Student: The target is a YdhG-like domain-containing protein from Paenibacillaceae: MAEHNFNQDVTEYIQKIEQEWQVEVCELIRKVIHQSVPDVKEQIKMTTPNYTKNGKVVCTFFAAKTWVTLTIFNAGNLEIPESLHNVSDYPDRMQLKIKKGQALDEYALAKFMELAAKSI

The starting design is a 71-residue minibinder: SEEKRRILRELLPVARRTIARLAAEGYGRYFDERFLRRVLRFIVQLVEHFDTYDREDMVSQAERFIEKLVQ

The two are predicted to dock like this:
């Protein structure tokens, strides 16, 4: 676990989430981000967890009422695995809306995020 | 741009409804010119970064920001 890269404001964001399943999803997403992009910087921007590398946004996530949104940028030249159910209308990013009970393919997500951040 | 103006038109009613709800909850003493300017500034900033966030999430981002101003 990359504890020295954890931002306290993001920890508090996750702790304030009322629905336990969303806490679990957000903690999983946070783990995958730090494993996939070990030099990522973590902060809150516009009320949401925000992740940058070399001054560019890598991803954001948001605990909505009935899902958790994860958006990964710099993805325009990447093949999206079938197990990641992209909902973005924009060709340069991948976006997930993870609902209660929905399985998240951690391995596919980690590899996708690593590839998206590779050239940053 | 046309998309930014459309998003702005979508978010302003969200701010109005949130402020009305907070007024009904007794937070009306916070609604001075400075408060309104901070709300509008945040909405504009959110619109300027519209391509970073999910469109439906922006509604909640605006609501949560306004709620924090009265905490």
């Amino acid at each position: 676990m990359a504890e020295h890269n954890f931002n306290q404001d993001v920890t508090e964001y996750i702790q304030k989430i009322e629905q336990e399943w969303q806490v679990e999803v957000c903690e999983l997403i946070r783990k995958v981000i730090h494993q996939s992009v070990p030099d990522v910087k973590e902060q809150i921007k516009m009320t949401t967890p925000n992740y940058t590398k070399n001054g560019k946004v890598v991803c954001t996530f948001f605990a909505a009422k009935t899902w958790v949104t994860l958006t990964i940028f710099n993805a325009g030249n990447l093949e999206i695995p079938e197990s990641l159910h992209n909902v973005s209308d924009y060709p340069d990013r991948m976006q997930l809306k993870i609902k209660k009970g929905q399985a998240l393919d951690e391995y596919a997500l980690a590899k996708f995020m690593e590839l998206a951040a590779k050239s940053i | 741009s046309e998309e930014k103006r459309r998003i702005l038109r979508e978010l302003l009613p969200v701010a109005r409804r949130t402020i009305a709800r907070l007024a009904a909850e007794g937070y009306g003493r916070y609604f001075d010119e400075r408060f309104l300017r901070r709300v509008l500034r945040f909405i504009v900033q959110l619109v300027e970064h519209f391509d970073t966030y999910d469109r439906e999430d922006m509604v909640s981002q605006a609501e949560r920001f306004i709620e924090k101003l009265v905490q």

Where do they meet?

Tutor: The binder's second and third helices and their connecting loop cover target strands bearing Phe62, Thr69, Phe73, Arg93 and Lys97, plus loops bearing Met46 and Trp67. All structures and binding effects here are computed, with no experimental measurement behind them. Each candidate carries binder substitutions and is compared with the template, the best design so far.

Student: Take p.Tyr53Ser + p.Arg64Phe. Tyr53, in the loop, rests on target Met46, while Arg64 lies against target Phe62 and hydrogen-bonds to the target's Ala63 backbone.

Tutor: The pair is predicted to diminish binding sharply, and no reliable complex emerges. Serine offers little surface to cover methionine, and phenylalanine's side chain cannot hydrogen-bond, so either might be responsible.

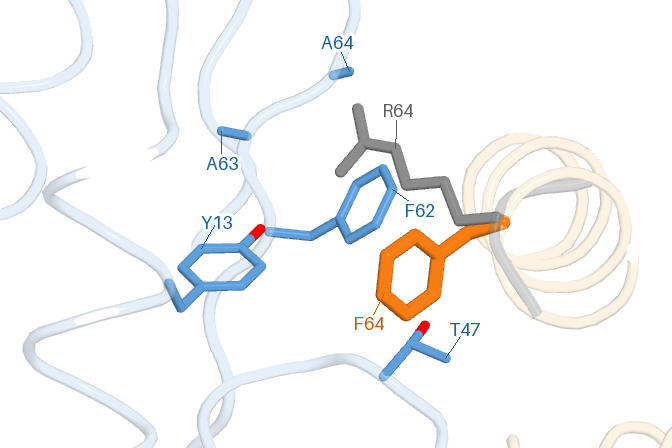
Binder p.Arg64Phe near target Phe62 and Ala63; close-ups show old side chains in gray, new ones in orange and target residues in blue. These views use one predicted model apiece and draw its polar contacts as dashes; the discussion ignores those that don't recur across predictions.

Student: And p.Arg55Glu + p.Asp57Ser? Arg55 only grazes target Tyr90, whereas Asp57 meets target Phe62 and hydrogen-bonds to target Thr69.

Tutor: That scores far below the template, with its placement uncertain. Serine lacks aspartate's charge and reach, though the charge reversal at 55 could also matter.

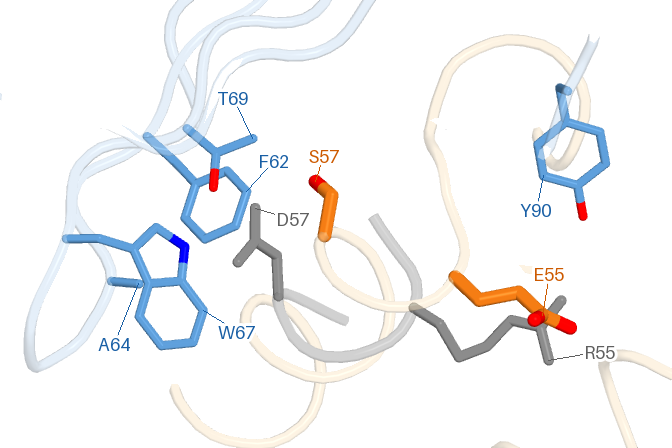
Binder p.Arg55Glu + p.Asp57Ser with target Phe62, Thr69 and Tyr90.

Student: What about p.Tyr53Phe + p.Asp54Asn? These loop neighbors touch target Met46 and form a salt bridge with target Lys97, respectively.

Tutor: It is expected to be a much weaker binder, with no dependable pose. Both side chains keep roughly their shape, so the missing hydroxyl or charge may matter, possibly to the loop's own conformation.

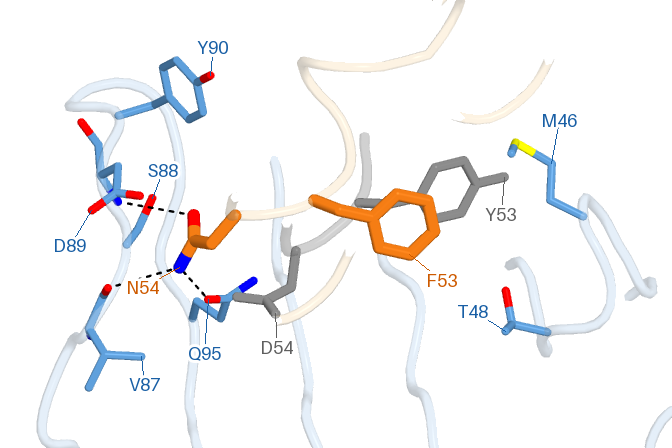
Binder p.Tyr53Phe + p.Asp54Asn with target Met46, Tyr90 and Gln95.

Student: In the second helix, Gln45 leans on target Met46 and Phe50 has no lasting target contact. How does p.Gln45Asp + p.Phe50Leu fare?

Tutor: By the score it is far inferior, and its docking is unresolved. Aspartate is short, charged and poor at forming helices, probably a bad neighbor for methionine. Phe50 might also support the binder's fold.

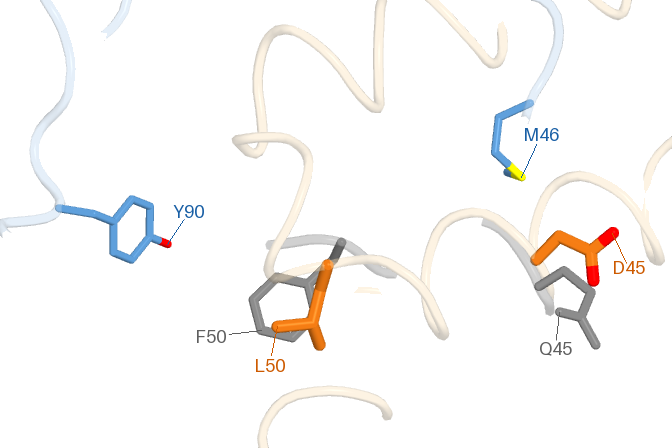
Binder p.Gln45Asp + p.Phe50Leu with target Met46 and Tyr90.

Student: Consider p.Tyr53Asp + p.Phe65Lys, replacing the ring on target Met46 and another that brushes target Thr47.

Tutor: This candidate is much less likely to bind, by the model, and finds no clear position. Trading aromatic rings for charges plausibly spoils packing at the interface or within the binder.

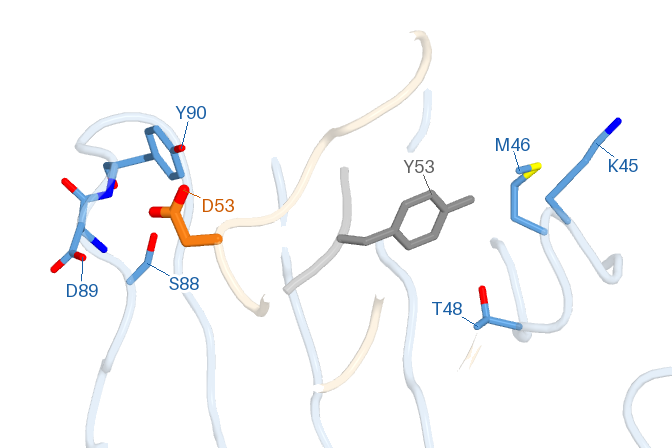
Binder p.Tyr53Asp with target Lys45, Met46 and Thr48.

Student: How about p.Arg55Met + p.Gln61Thr? Arg55 skims target Tyr90. Gln61, in the third helix, hydrogen-bonds to the target's Met46 backbone and touches its Thr48 and Phe62.

Tutor: It scores well below the template and yields no trustworthy complex. Short, branched threonine may fail to span the gap between target Met46 and Phe62, although its effect isn't isolated.

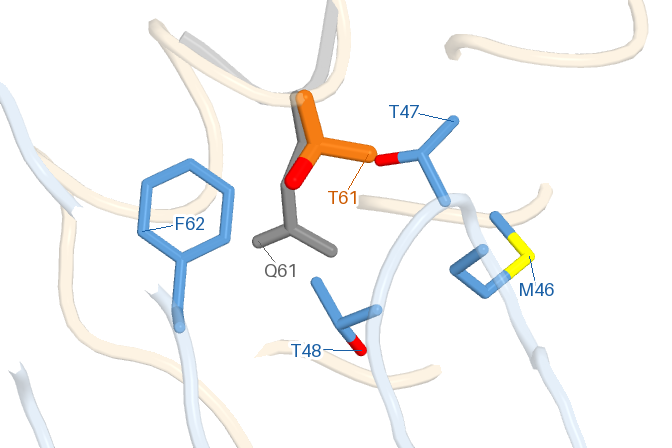
Binder p.Gln61Thr with target Met46, Thr48 and Phe62.

Student: Then p.Phe42Tyr + p.Asp57Glu? Phe42 sits against target Met46 and Thr47, and Asp57 against target Phe62 and Thr69.

Tutor: These are predicted to diminish binding greatly, leaving the pose in doubt. Glutamate keeps the charge but may overshoot its hydrogen-bond partner, or tyrosine's hydroxyl may crowd the packing.

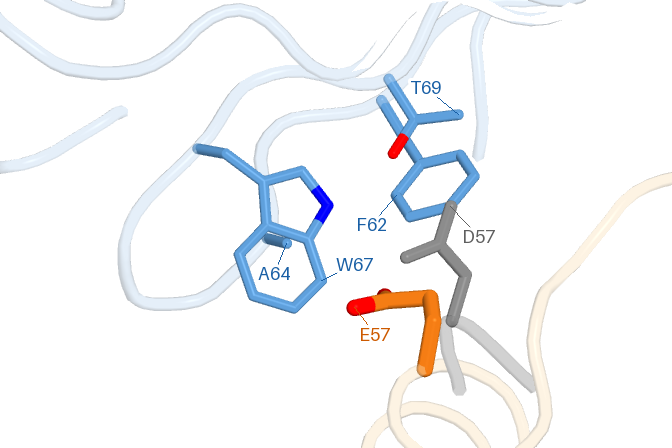
Binder p.Asp57Glu with target Phe62, Trp67 and Thr69.

Student: What of p.Thr52Met + p.Gln61Trp? Thr52 contacts target Phe73, and Gln61 reaches between target Met46 and Phe62.

Tutor: A far weaker binder is expected, without a settled arrangement. Tryptophan's rigid ring system may be too bulky there, though methionine at 52 could contribute.

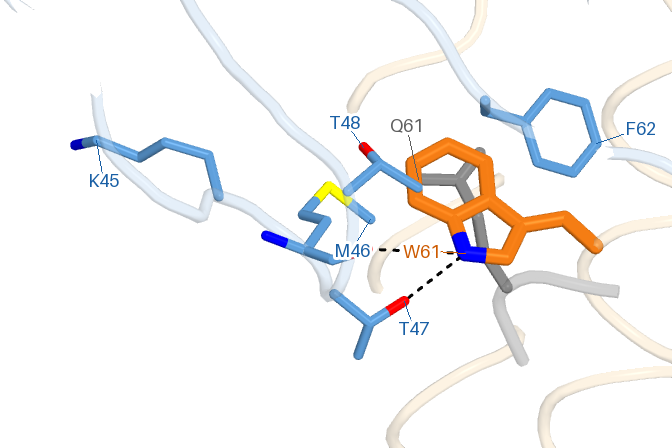
Binder p.Gln61Trp with target Met46, Thr48 and Phe62.

Student: Suppose we take p.Phe50His + p.Tyr53Lys. Of the old residues, only Tyr53 steadily touches the target, at Met46.

Tutor: That is greatly inferior by the score, with no convincing placement. Both positions become more polar, which could loosen the end of the second helix and its loop.

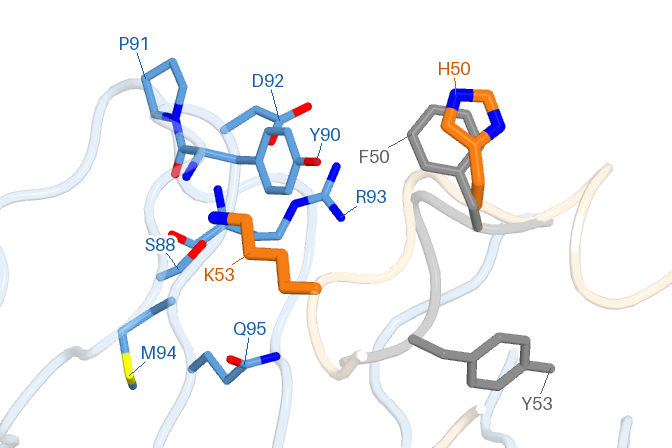
Binder p.Phe50His + p.Tyr53Lys with target Tyr90, Arg93 and Gln95.

Student: Gln45 and Tyr53 both help cover target Met46. What does p.Gln45Arg + p.Tyr53Arg do?

Tutor: The model makes it far less likely to bind and cannot place it reliably. Added positive charge may suit neither the methionine nor a site bearing lysines and an arginine.

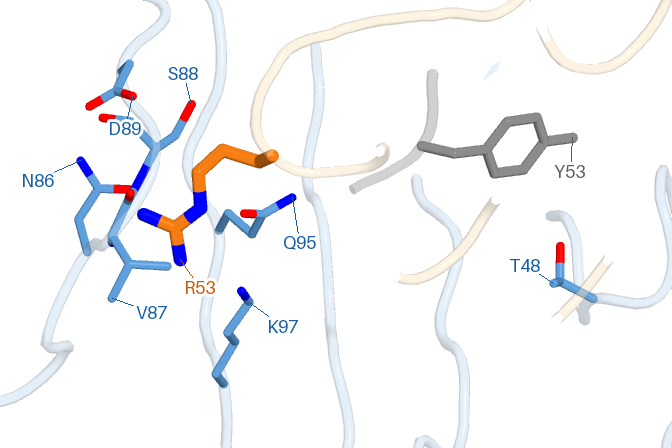
Binder p.Tyr53Arg with target Thr48, Gln95 and Lys97.

Student: And p.Phe50Tyr + p.Tyr53Asn, again altering the residue without steady contact and the one on target Met46?

Tutor: It scores far below the template, its binding mode undetermined. Every Tyr53 replacement has fared badly, suggesting that tyrosine fits particularly well, but each came with another substitution. The starting design remains the template.

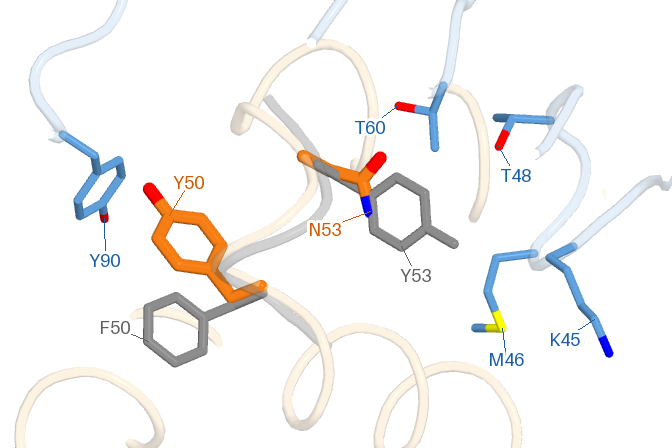
Binder p.Phe50Tyr + p.Tyr53Asn with target Met46, Thr48 and Tyr90.

Student: What about p.Gln61Met + p.Arg64Gln? Both old residues touch target Phe62, and they hydrogen-bond to the target backbone at Met46 and Ala63, respectively.

Tutor: Together they are predicted to boost binding greatly, and this becomes the template. Met61 gives up the hydrogen bond and nestles against target Met46 and Phe62, while Gln64 keeps arginine's contacts. Binder His49 now touches target Met46, and binder Asp57 hydrogen-bonds to target Trp67, though binder Arg21 comes near the like-charged target Lys65.

Flexible, unbranched methionine probably fits this hydrophobic patch better than threonine or tryptophan. Glutamine, unlike phenylalanine, can hydrogen-bond, and it removes a positive charge near target Lys65. Neither can be credited alone.

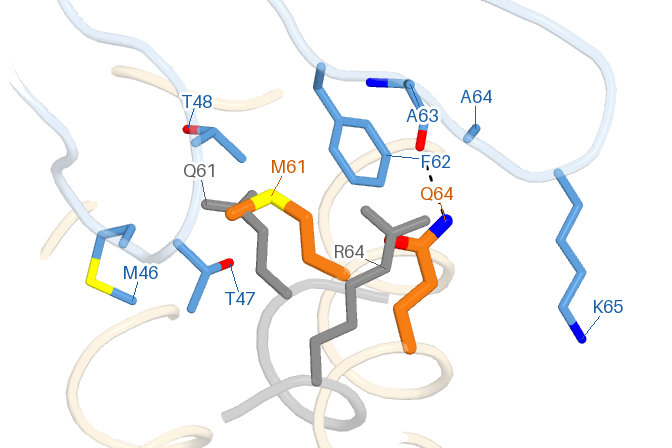
Binder p.Gln61Met + p.Arg64Gln with target Met46, Phe62, Ala63 and Lys65.

Student: From there, p.Asp54Pro + p.Ser60Ala? Asp54 pairs with target Lys97, and Ser60 lies against target Phe62 and Trp67.

Tutor: It scores about level with the template, which stays. Pro54 touches target Gln95, and target Lys97 loses its salt bridges to binder positions 54 and 57. Ala60 keeps serine's contacts, while binder Gln64 gains contact with target Ala64 and Lys65, including a backbone hydrogen bond. Gains may offset losses, and Asp54 appears replaceable in this setting.

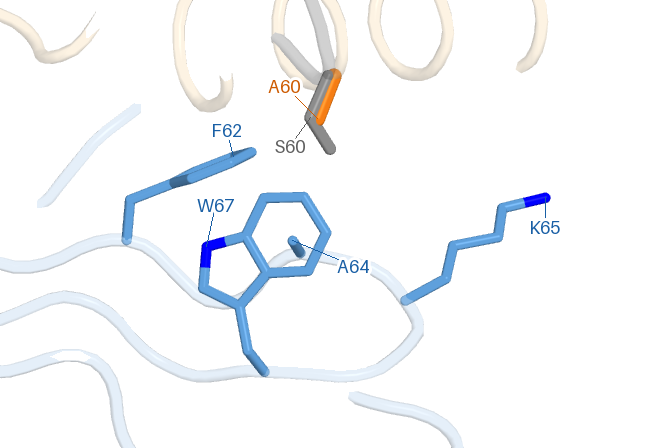
Binder p.Ser60Ala with target Phe62, Ala64, Lys65 and Trp67.

Student: Consider p.Glu3Ser + p.Asp57Ser. Glu3, in the first helix, has no steady target contact. Asp57 now touches target Phe62, hydrogen-bonds to target Trp67 and Thr69, and pairs with target Lys97.

Tutor: It is expected to be a much weaker binder. Ser57 retains target Phe62 and the Thr69 hydrogen bond but loses Trp67 and Lys97. Binder Tyr53 picks up target Thr48 and Thr60, apparently without compensating. Since position 3 still makes no steady contact, the lost carboxylate at 57 is the likelier cause.

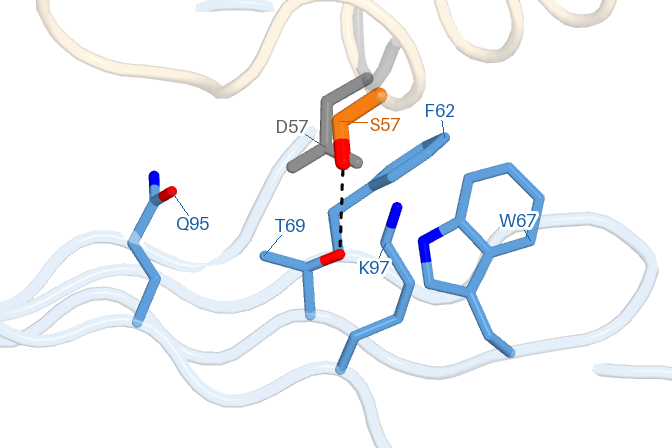
Binder p.Asp57Ser with target Phe62, Trp67, Thr69 and Lys97.

Student: And p.His49Tyr + p.Asp57Trp? His49 rests on target Met46, and Asp57 holds that same polar network.

Tutor: By the model, this is far less likely to bind, and no credible pose appears. Tryptophan cannot reproduce a compact carboxylate's bonds and probably crowds the site. Tyr49's share is unknown.

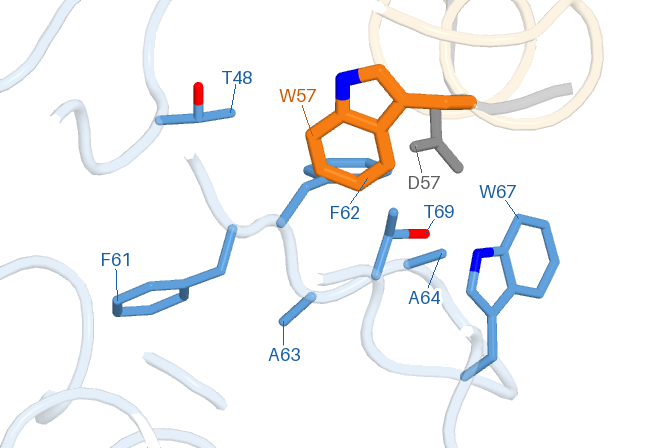
Binder p.Asp57Trp with target Phe62, Trp67 and Thr69.

Student: How does p.Asp51Val + p.Asp54Tyr compare? Asp51 hydrogen-bonds through its backbone to target Arg93, and Asp54 pairs with target Lys97.

Tutor: It is markedly inferior by the score, with its position unresolved. Removing both acids beside basic target residues may be costly. Since proline was tolerated at 54, Val51 or tyrosine's bulk may matter more than that salt bridge.

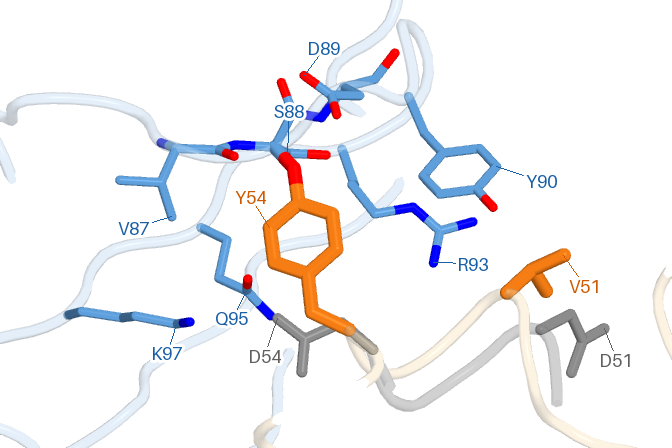
Binder p.Asp51Val + p.Asp54Tyr with target Arg93, Gln95 and Lys97.

Student: What about p.His49Asn + p.Thr52Leu, whose old residues touch target Met46 and Phe73, respectively?

Tutor: Predicted binding is essentially unchanged, so the template stays. Asn49 still meets target Met46, and Leu52 reaches target Val57 as well as Phe73. The extra hydrophobic contact brings no evident net benefit.

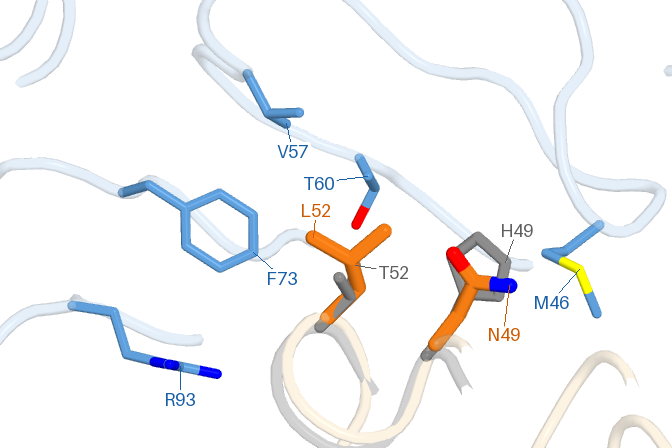
Binder p.His49Asn + p.Thr52Leu with target Met46, Val57 and Phe73.

Student: And p.His49Leu + p.Thr52Leu, at those same contacts with target Met46 and Phe73?

Tutor: It scores on a par with the template and isn't carried forward. Leu49 touches target Lys45 and Met46, and Leu52 stays on target Phe73. Position 49 seems to accept polar and nonpolar residues of moderate size.

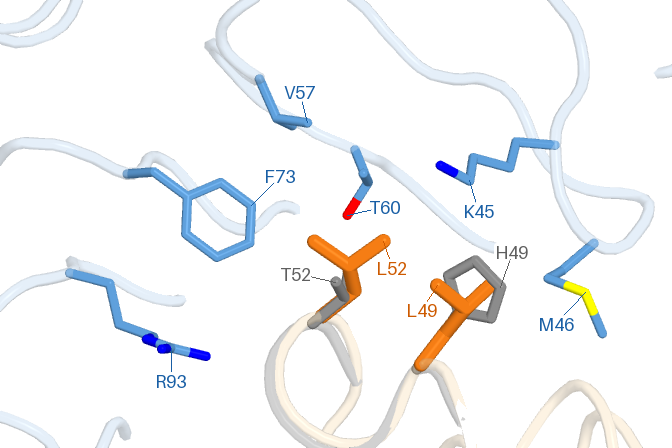
Binder p.His49Leu + p.Thr52Leu with target Lys45, Met46 and Phe73.

Student: What happens with p.His49Asn + p.Ser60Ala? His49 lies on target Met46, and Ser60 on target Phe62 and Trp67.

Tutor: This is expected to be a stronger binder and becomes the template. Both positions keep their partners, and binder Gln64 again engages target Ala64 and Lys65, this time with the Lys97 salt bridges intact. Alanine favors helices and suits aromatic neighbors, so it may help seat the third helix. Both Ala60 candidates show the added Gln64 contacts, but neither substitution appears alone.

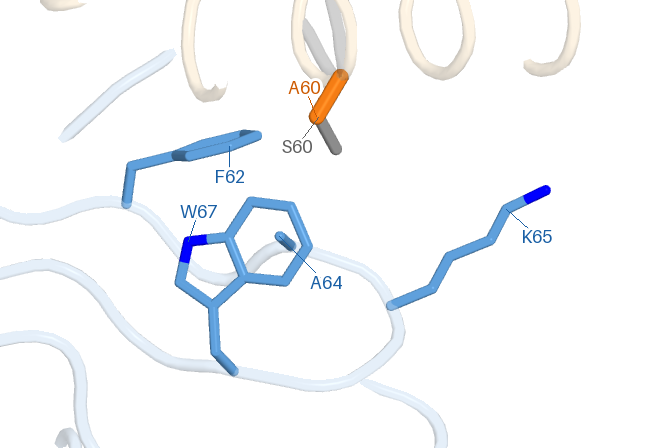
Binder p.Ser60Ala with target Phe62, Ala64, Lys65 and Trp67.

Student: Which design is best overall?

Tutor: That one, carrying p.His49Asn + p.Ser60Ala + p.Gln61Met + p.Arg64Gln. It scores far above the start and has a confidently predicted interface: SEEKRRILRELLPVARRTIARLAAEGYGRYFDERFLRRVLRFIVQLVENFDTYDREDMVAMAEQFIEKLVQ

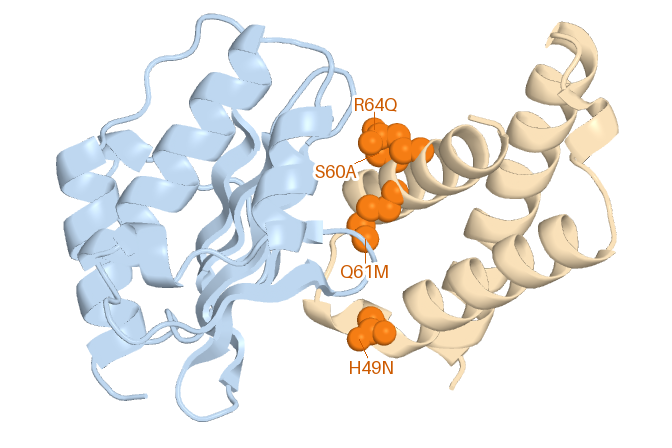
The final complex, with the target pale blue, the binder pale orange and side chains differing from the start as orange spheres.

Student: So what does this target want from a binder?

Tutor: The predictions favor enclosing target Met46 with binder Phe42, Gln45, Leu46, Asn49 and Tyr53, plus a flexible hydrophobic Met61 that also reaches target Phe62. They favor a small, nonpolar residue at binder position 60 against target Phe62 and Trp67, and a neutral hydrogen-bonding glutamine at 64 beside the target backbone.

Aspartate at binder position 57 looks especially valuable, linking target Trp67, Thr69 and Lys97. Binder Asp51 forms a salt bridge with target Arg93 in the final model, and binder Asp54 and Glu56 complement target Lys97, while binder Glu67 pairs with target Lys65. Binder positions 49 and 52 allow some variation.

Allowing that substitutions always came in pairs, the predictions argue against replacing binder Tyr53 or Asp57, putting a short branched or very bulky residue at 61, or removing the acids at 51 and 54 together.